# Mutating a nanobody against a Streptococcus sanguinis RelE/ParE toxin

The surface this nanobody covered was a helical patch bordered by a short loop and neighbouring strands, with a mix of charged, aromatic and aliphatic side chains. It belongs to a RelE/ParE family toxin from a type II toxin-antitoxin system of Streptococcus sanguinis. All structures and binding effects here were computed, not measured in a laboratory.

Target sequence, possibly a single domain: MKKFNFIFDYYDKDEFLDFLDSLDGTPAGKLVRKMEFVEEYGIQESLALQWIKKIDDEMYEVRESANGLFLRVLFVKKKGDPTKYIVLWQFIKKSNKIPLKELNKARRRKKRL

Starting nanobody: EVQLVESGGGLVQPGGSLRLSCAASGRTDDVETMGWYRQAPGKGRELVAGIRTEDGGPGYADSVKGRFTISRDNAKNTLYLQMNSLRPEDTAVYYCAFIELTIINGRVRLKFYWGQGTLVTVSS

Predicted starting complex, target first:
């Protein structure tokens, strides 16, 4: 078995899988694998390698770029379980800032946890 | 294929400074992250600092935050590590690394390109 620092859970896993299905195989595969590397290496090393970035208030983004697409996955620490983080939202970034629409969606989901 | 050559190591007193350089040659199109690792005698190799090629965003291990600065010169294809306020525990061989995602046997894997290393000794 691989040793993981934490495991991703999902606010809505079917939604995440639909997002992957909307991508070509290479971008989707790179994103899934990056998330597995983040689980394996943990938050601190992933931050130092810039695989993830801290957004605000313990929210992080996974950062993957493939085939000209800038893929982003927003996630937070699971309350009461240090071994899990929860994927809140995923999208393709079109500008140098995360649009407020995407951030607000993730923030609303964070409040419902 | 990427080739990396480190330089700038040496002997320095505690509290001193050194600047490491890593000259890169070859094809770097698919490198996602560039970084510095170090290996002290009898210890494993550990990440010191990384920089993302997409936007130049730097990241640091907690043990060096505020003392070390990673940077790159895209025109010279060179990665730097400015090391300030050096301590005896920073003594190590420092390695430049370029990290890319690659496909091996149908699976996406990390591929590391390593330099030969440069020795930094911090001693009074």
């Amino acid at each position: 078995m691989k040793k993981f620092n934490f495991i991703f859970d999902y606010y809505d896993k079917d939604e995440f899988l639909d997002f992957l299905d909307s991508l070509d195989g290479t971008p989707a595969g790179k994103l899934v694998r990056k998330m597995e590397f983040v689980e394996e290496y943990g938050i601190q090393e992933s931050l130092a390698l810039q695989w993830i970035k801290k957004i605000d208030d313990e929210m992080y983004e996974v950062r993957e770029s493939a085939n000209g697409l800038f893929l982003r996955v927003l996630f937070v620490k699971k309350k009461g379980d240090p071994t899990k983080y929860i994927v809140l939202w995923q999208f393709i970034k079109k500008s140098n800032k995360i649009p407020l629409k995407e951030l607000n969606k993730a923030r609303r989901r964070k409040k419902r946890l | 294929e990427v080739q990396l050559v480190e330089s700038g190591g040496g002997l320095v007193q505690p509290g001193g400074s050194l600047r490491l350089s890593c000259a890169a040659s070859g094809r770097t199109d698919d490198v996602e992250t560039m970084g510095w690792y170090r290996q002290a005698p009898g210890k494993g190799r550990e990440l010191v600092a990384g920089i993302r090629t997409e936007d130049g965003g730097p990241g640091y291990a907690d043990s060096v935050k505020g003392r070390f600065t990673i940077s790159r010169d895209n025109a010279k294809n060179t990665l730097y590590l400015q090391m300030n306020s050096l301590r005896p525990e920073d003594t190590a061989v420092y390695y430049c690394a370029f990290i890319e995602l690659t496909i091996i046997n149908g699976r996406v894997r990390l591929k590391f390109y390593w330099g030969q290393g440069t020795l930094v000794t911090v001693s009074s």

Numbering is sequential along each chain and follows no antibody scheme. Every mutation was in the binder, and each step was compared with the parent, meaning the best design up to then.

## Step 1: P58T and V108Y

In CDR2, P58 made a backbone hydrogen bond to target Q50. In CDR3, V108 lay against target R33 and bonded to it through the backbone. The predicted binding call for the pair was an improvement, and this variant became the parent.

Both backbone bonds survived, and Y108 also packed against target K30. Lysine and arginine have long nonpolar stems that can suit an aromatic ring, although the gain could not be assigned to either mutation alone.

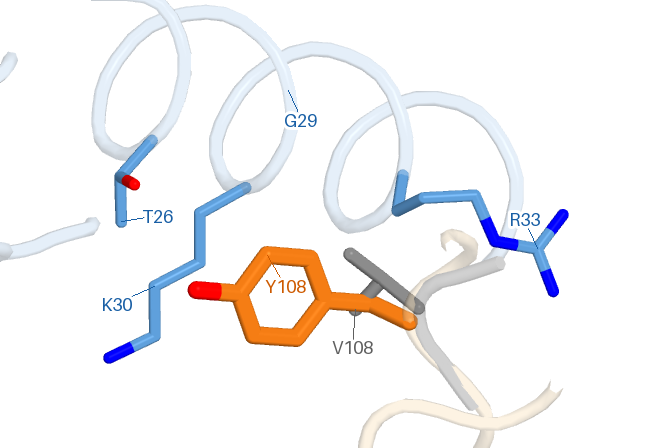
V108Y with target T26, G29, K30 and R33, showing the old side chain in gray, the new one in orange and the target's residues in blue. Throughout, dashed lines are the polar contacts of just the one model drawn; only those that persist from model to model count as bonds in the text.

## Step 2: G59V and Y108N

G59 in CDR2 only grazed target L47, A48 and Q50, while Y108 rested on target K30 and R33. In silico, the two mutations lowered affinity sharply.

The variant could not be placed reliably on the toxin. Crowding from the valine or lost packing from the tyrosine could each have been responsible.

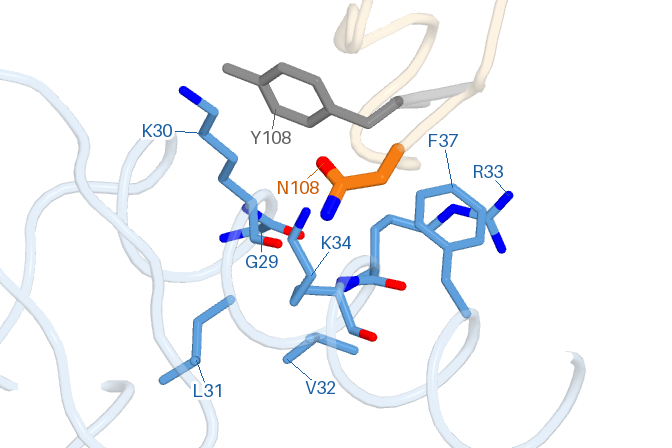
Y108N laid onto the parent's pose, near target K30, R33, K34 and F37.

## Step 3: G59S

This step changed only the glycine beside target L47, A48 and Q50. When it came to G59S, predicted binding got much worse.

No dependable binding mode emerged. Serine is small, so either there was very little room or the backbone needed a shape that glycine adopts most easily.

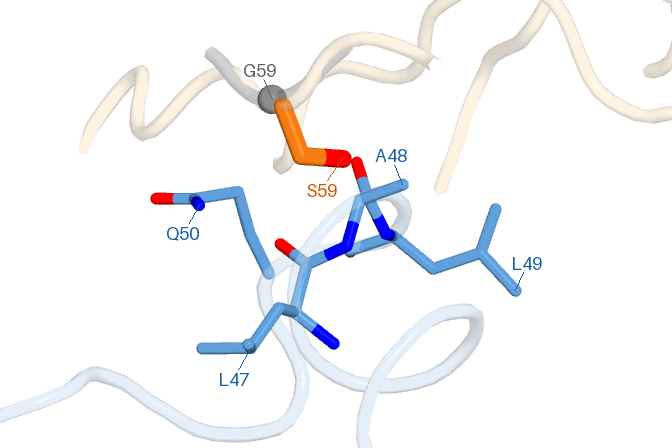
G59S laid onto the parent's pose, beside target L47, A48, L49 and Q50.

## Step 4: D55Y

D55 in CDR2 formed a salt bridge with target R63. With D55Y installed, the nanobody was predicted to be a roughly equivalent binder, so the parent stayed.

Y55 found no lasting contact, but binder R52 gained a salt bridge with target E64 and traded the nearby positive charge of target R63 for that of K34. This rearrangement may have offset the lost bridge.

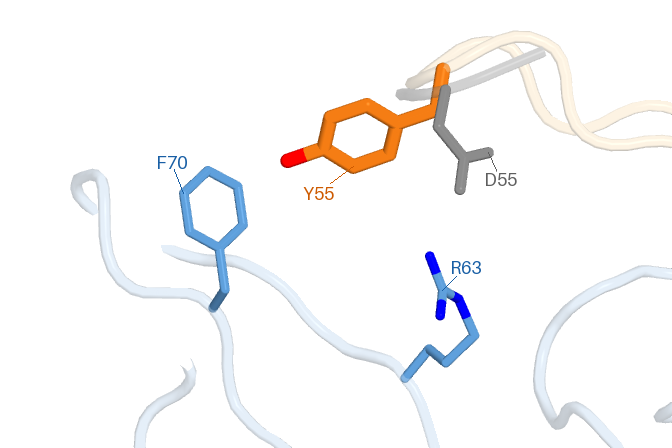
D55Y with target R63 and F70.

## Step 5: E54N

E54, also in CDR2, hydrogen-bonded to target S65. Against the parent, the E54N variant's predicted binding was judged worse.

N54 held no steady contact. Asparagine is shorter than glutamate and probably could not reach the serine, and it also gave up a negative charge near target R72.

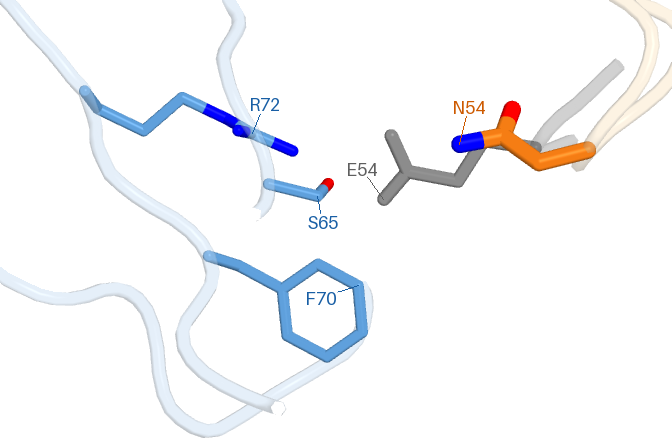
E54N with target S65, F70 and R72.

## Step 6: L101T

L101 in CDR3 leaned on the ring of target F37. By the prediction, L101T probably made little difference to binding, and it was not kept.

T101 lost that packing, and binder E32 lost a hydrogen bond to target W51. The contacts did not explain why these losses cost so little.

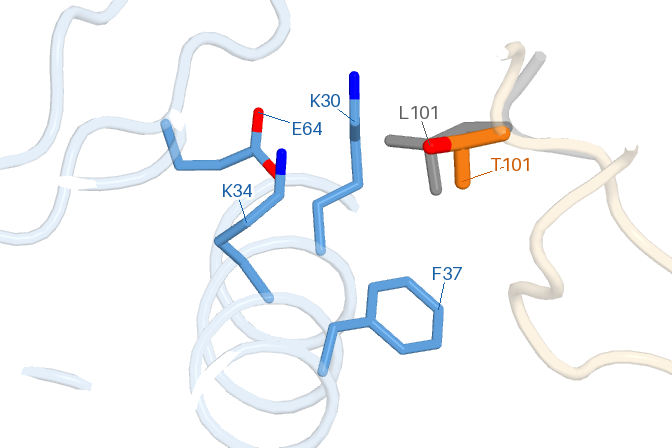
L101T with target K30, K34, F37 and E64.

## Step 7: G50I and R52Q

In CDR2, G50 lightly touched target A48. R52 lay against target Q50 and bonded to its backbone, close to the like charge of target R63. The computed binding call for this pair was much weaker than the parent.

The model gave no trustworthy complex. Isoleucine may have crowded a close approach, or glutamine may have failed to replace arginine's contacts, and this step could not separate the two.

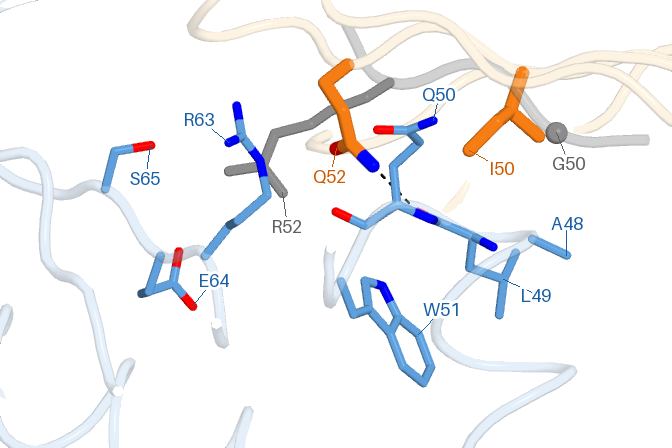
G50I and R52Q with target A48, Q50, W51, R63 and E64.

## Step 8: G59D

Aspartate replaced the glycine that skimmed target L47, A48 and Q50. In silico, G59D cut affinity heavily.

The binder's placement became uncertain. A charge is costly to bury, but neutral serine had fared similarly, so charge was unlikely to be the whole reason.

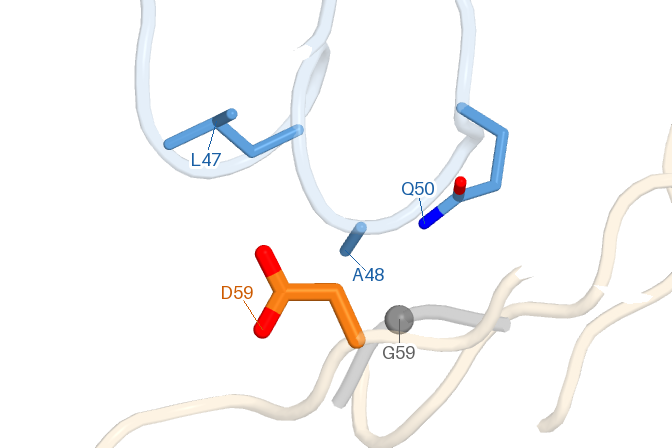
G59D with target L47, A48 and Q50.

## Step 9: G59P

Proline went into the same position, next to target L47, A48 and Q50. As for G59P, modelled binding got far worse.

No convincing arrangement was found. Proline adds bulk and restricts the backbone, so it fitted either explanation of the glycine's role.

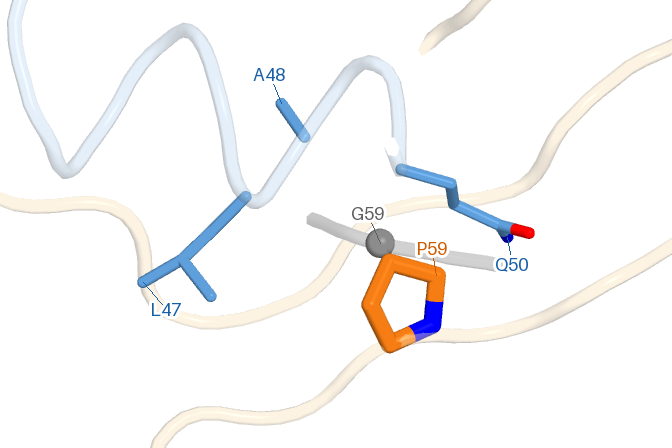
G59P with target L47, A48 and Q50.

## Step 10: G59Y

Here an aromatic ring replaced G59 and its faint contacts with target L47, A48 and Q50. With G59Y installed, the nanobody was expected to be a far inferior binder.

Again the complex was poorly defined. The glycine's light contact evidently did not signal an empty pocket.

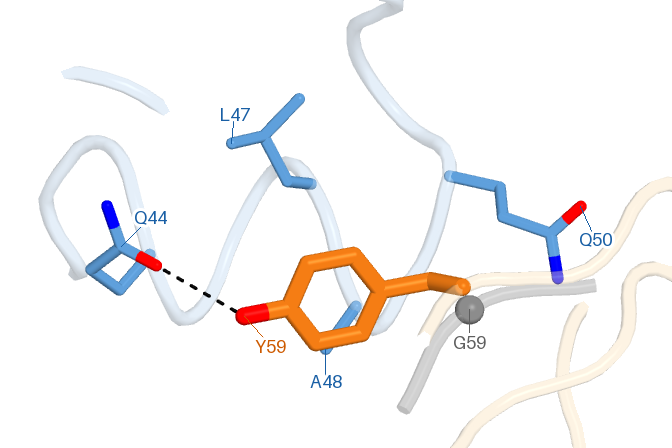
G59Y with target Q44, L47, A48 and Q50.

## Step 11: E32W

E32 in CDR1 made a salt bridge with target K34 and a hydrogen bond to target W51, while sitting near the like charge of target E64. Compared with the parent, E32W was judged a worse binder in the model.

W32 packed against target K34 and F37, and binder T33 picked up a bond to target W51. The salt bridge was gone, though, and binder R52 now sat near the positive K34. Extra packing apparently did not replace an acid here.

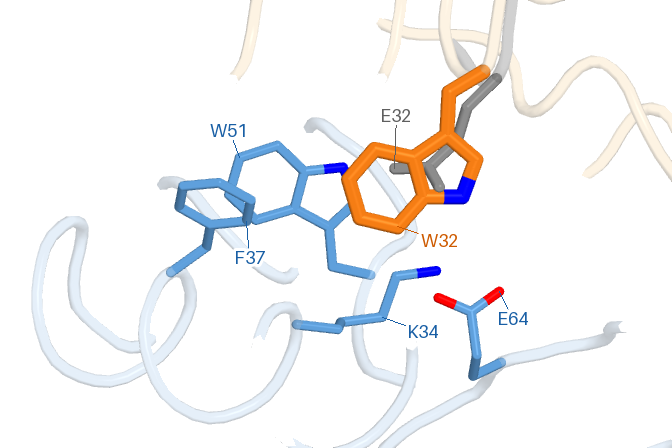
E32W with target K34, F37, W51 and E64.

## Step 12: E54Q and Y108G

E54 bonded to target S65, and Y108 covered target K30 and R33, with a backbone bond to the latter. The prediction was that the pair probably impaired binding.

Q54 kept the serine bond, but G108 only brushed R33. Binder I103 gained packing on target T26, while binder E32, R52 and R107 lost polar links to target W51, Q50 and E36, respectively. Removing the ring may have loosened the interface, but the lost charge at position 54 could also have contributed.

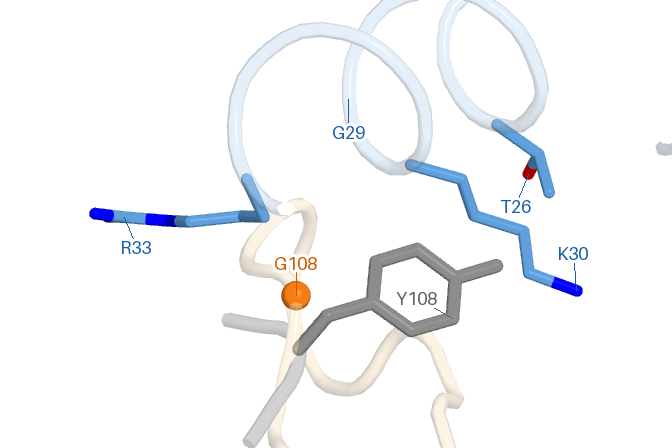
Y108G with target T26, G29, K30 and R33.

## Step 13: F112Y

F112 in CDR3 made only glancing contact with target Y41. The predicted binding call for F112Y was essentially unchanged, and the parent was retained.

Y112 grazed target Y41 and E45. The added hydroxyl seemed to sit at the rim without a firm partner.

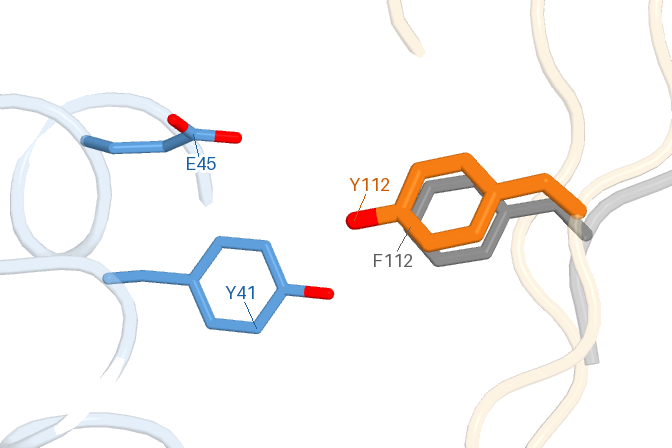
F112Y with target Y41 and E45.

## Step 14: Y108R

This time the tyrosine lying on target K30 and R33 was changed alone. In silico, Y108R lowered affinity.

The variant had no reliable pose, so the reason is tentative. Arginine would have removed the ring's packing and brought a positive charge up to two others.

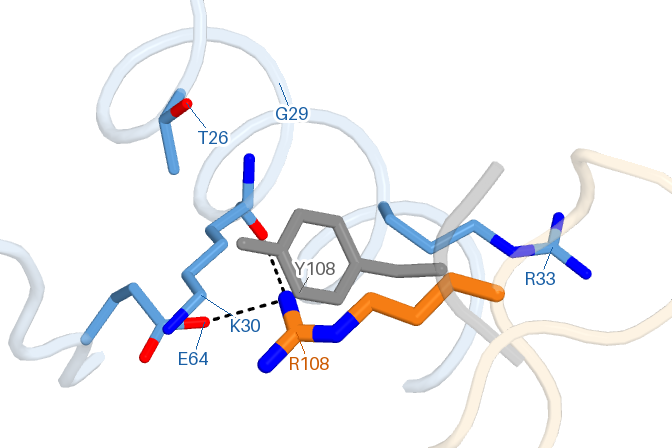
Y108R with target T26, G29, K30, R33 and E64.

## Step 15: L110W

L110 in CDR3 nestled among target F37, Y41 and W51. When it came to L110W, computed binding got much worse.

The model could not settle on a complex. Leucine probably filled this aromatic hollow already, leaving too little space for tryptophan.

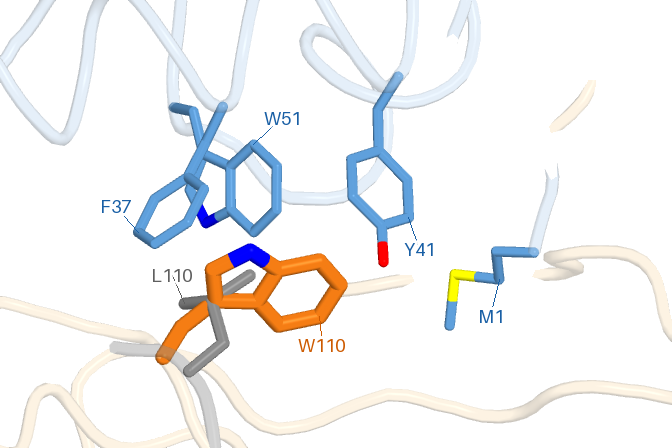
L110W with target F37, Y41 and W51.

## Step 16: G59A

Alanine added just a methyl group to the glycine facing target L47, A48 and Q50. With G59A installed, the nanobody was predicted to be a far poorer binder.

Even this variant lacked a credible pose. Small, large, polar and nonpolar replacements had all behaved alike, suggesting a need for glycine itself, whether for space or for backbone shape.

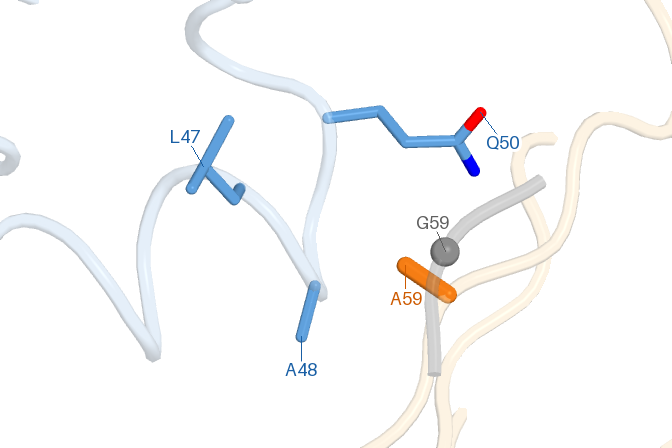
G59A with target L47, A48 and Q50.

## Step 17: R52P

R52 packed on target Q50 and hydrogen-bonded to its backbone, despite the nearby target R63. Set against the parent, R52P was judged far worse in predicted binding.

Its position on the toxin was unresolved. Proline lacks arginine's reach and hydrogen-bond donors, and it may also have distorted CDR2.

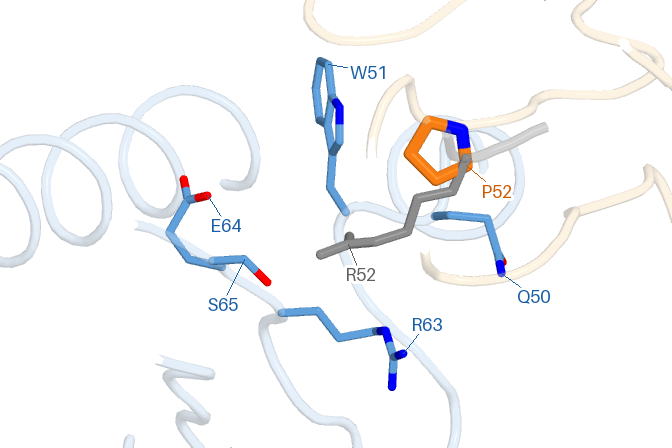
R52P with target Q50, W51, R63, E64 and S65.

## Step 18: I103M

I103 in CDR3 had no persistent contact with the toxin. According to the model, I103M probably improved binding, and it was carried into the new parent.

M103 had no steady contact either, so the contacts did not explain the gain.

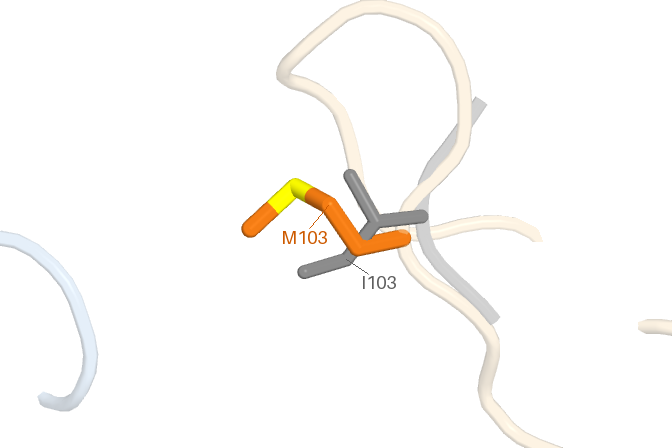
I103M, with no target residue close enough to be drawn.

## Step 19: E32D

E32 paired with target K34 and bonded to target W51, near the negative target E64. The predicted binding call for E32D was an improvement, and the mutation was kept.

D32 preserved all three relationships, but its neighbours shifted. Binder T33 exchanged a bond to the backbone of target L49 for one to W51. Binder R52 gave up packing on target R63, packed on W51 and formed a salt bridge with E64. The shorter acid may have let these residues settle better while still pairing with the lysine.

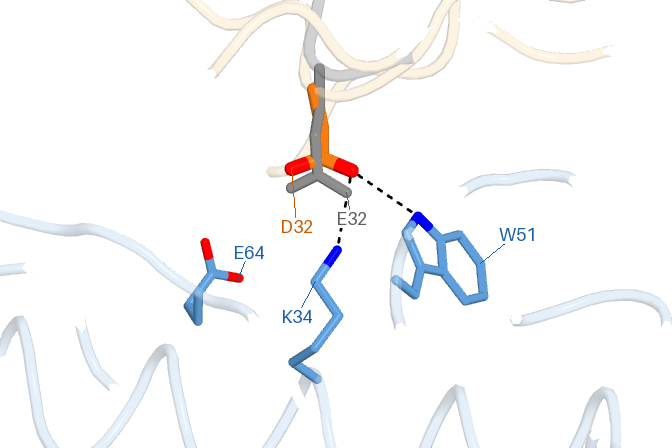
E32D with target K34, W51 and E64.

## The resulting design

The best design carried E32D, P58T, I103M and V108Y. It was predicted to bind far better than the starting nanobody, with a confidently modelled interface.

Final sequence: EVQLVESGGGLVQPGGSLRLSCAASGRTDDVDTMGWYRQAPGKGRELVAGIRTEDGGTGYADSVKGRFTISRDNAKNTLYLQMNSLRPEDTAVYYCAFIELTMINGRYRLKFYWGQGTLVTVSS

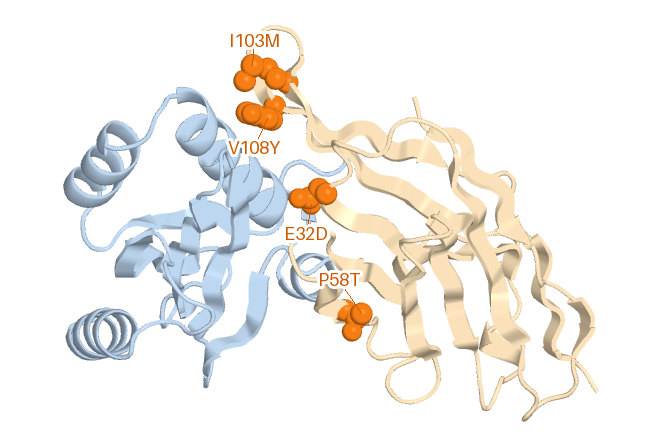
The whole final complex, with the target in pale blue, the binder in pale orange and the side chains that differ from the start as orange spheres.

## What this target wants from a binder

On the helical patch, the predictions favored fitted nonpolar packing: binder L110 among target F37, Y41 and W51, and binder Y108 along target K30 and R33. Binder L47 and I99 also packed on target L49 in the final model, though neither was varied.

Among the polar contacts, they favored an acid at binder position 32 for target K34, with aspartate ahead of glutamate. They also favored keeping binder R52 against target Q50, and binder E54 within reach of target S65, R63 and R72. Methionine was preferred at binder position 103 for no visible reason, while positions 55, 101 and 112 each tolerated the one substitution tried.

Above all, the predictions favored leaving binder G59 alone. They also argued against tryptophan at binder positions 32 and 110, proline at 52, a shorter neutral residue at 54 and a positive charge at 108.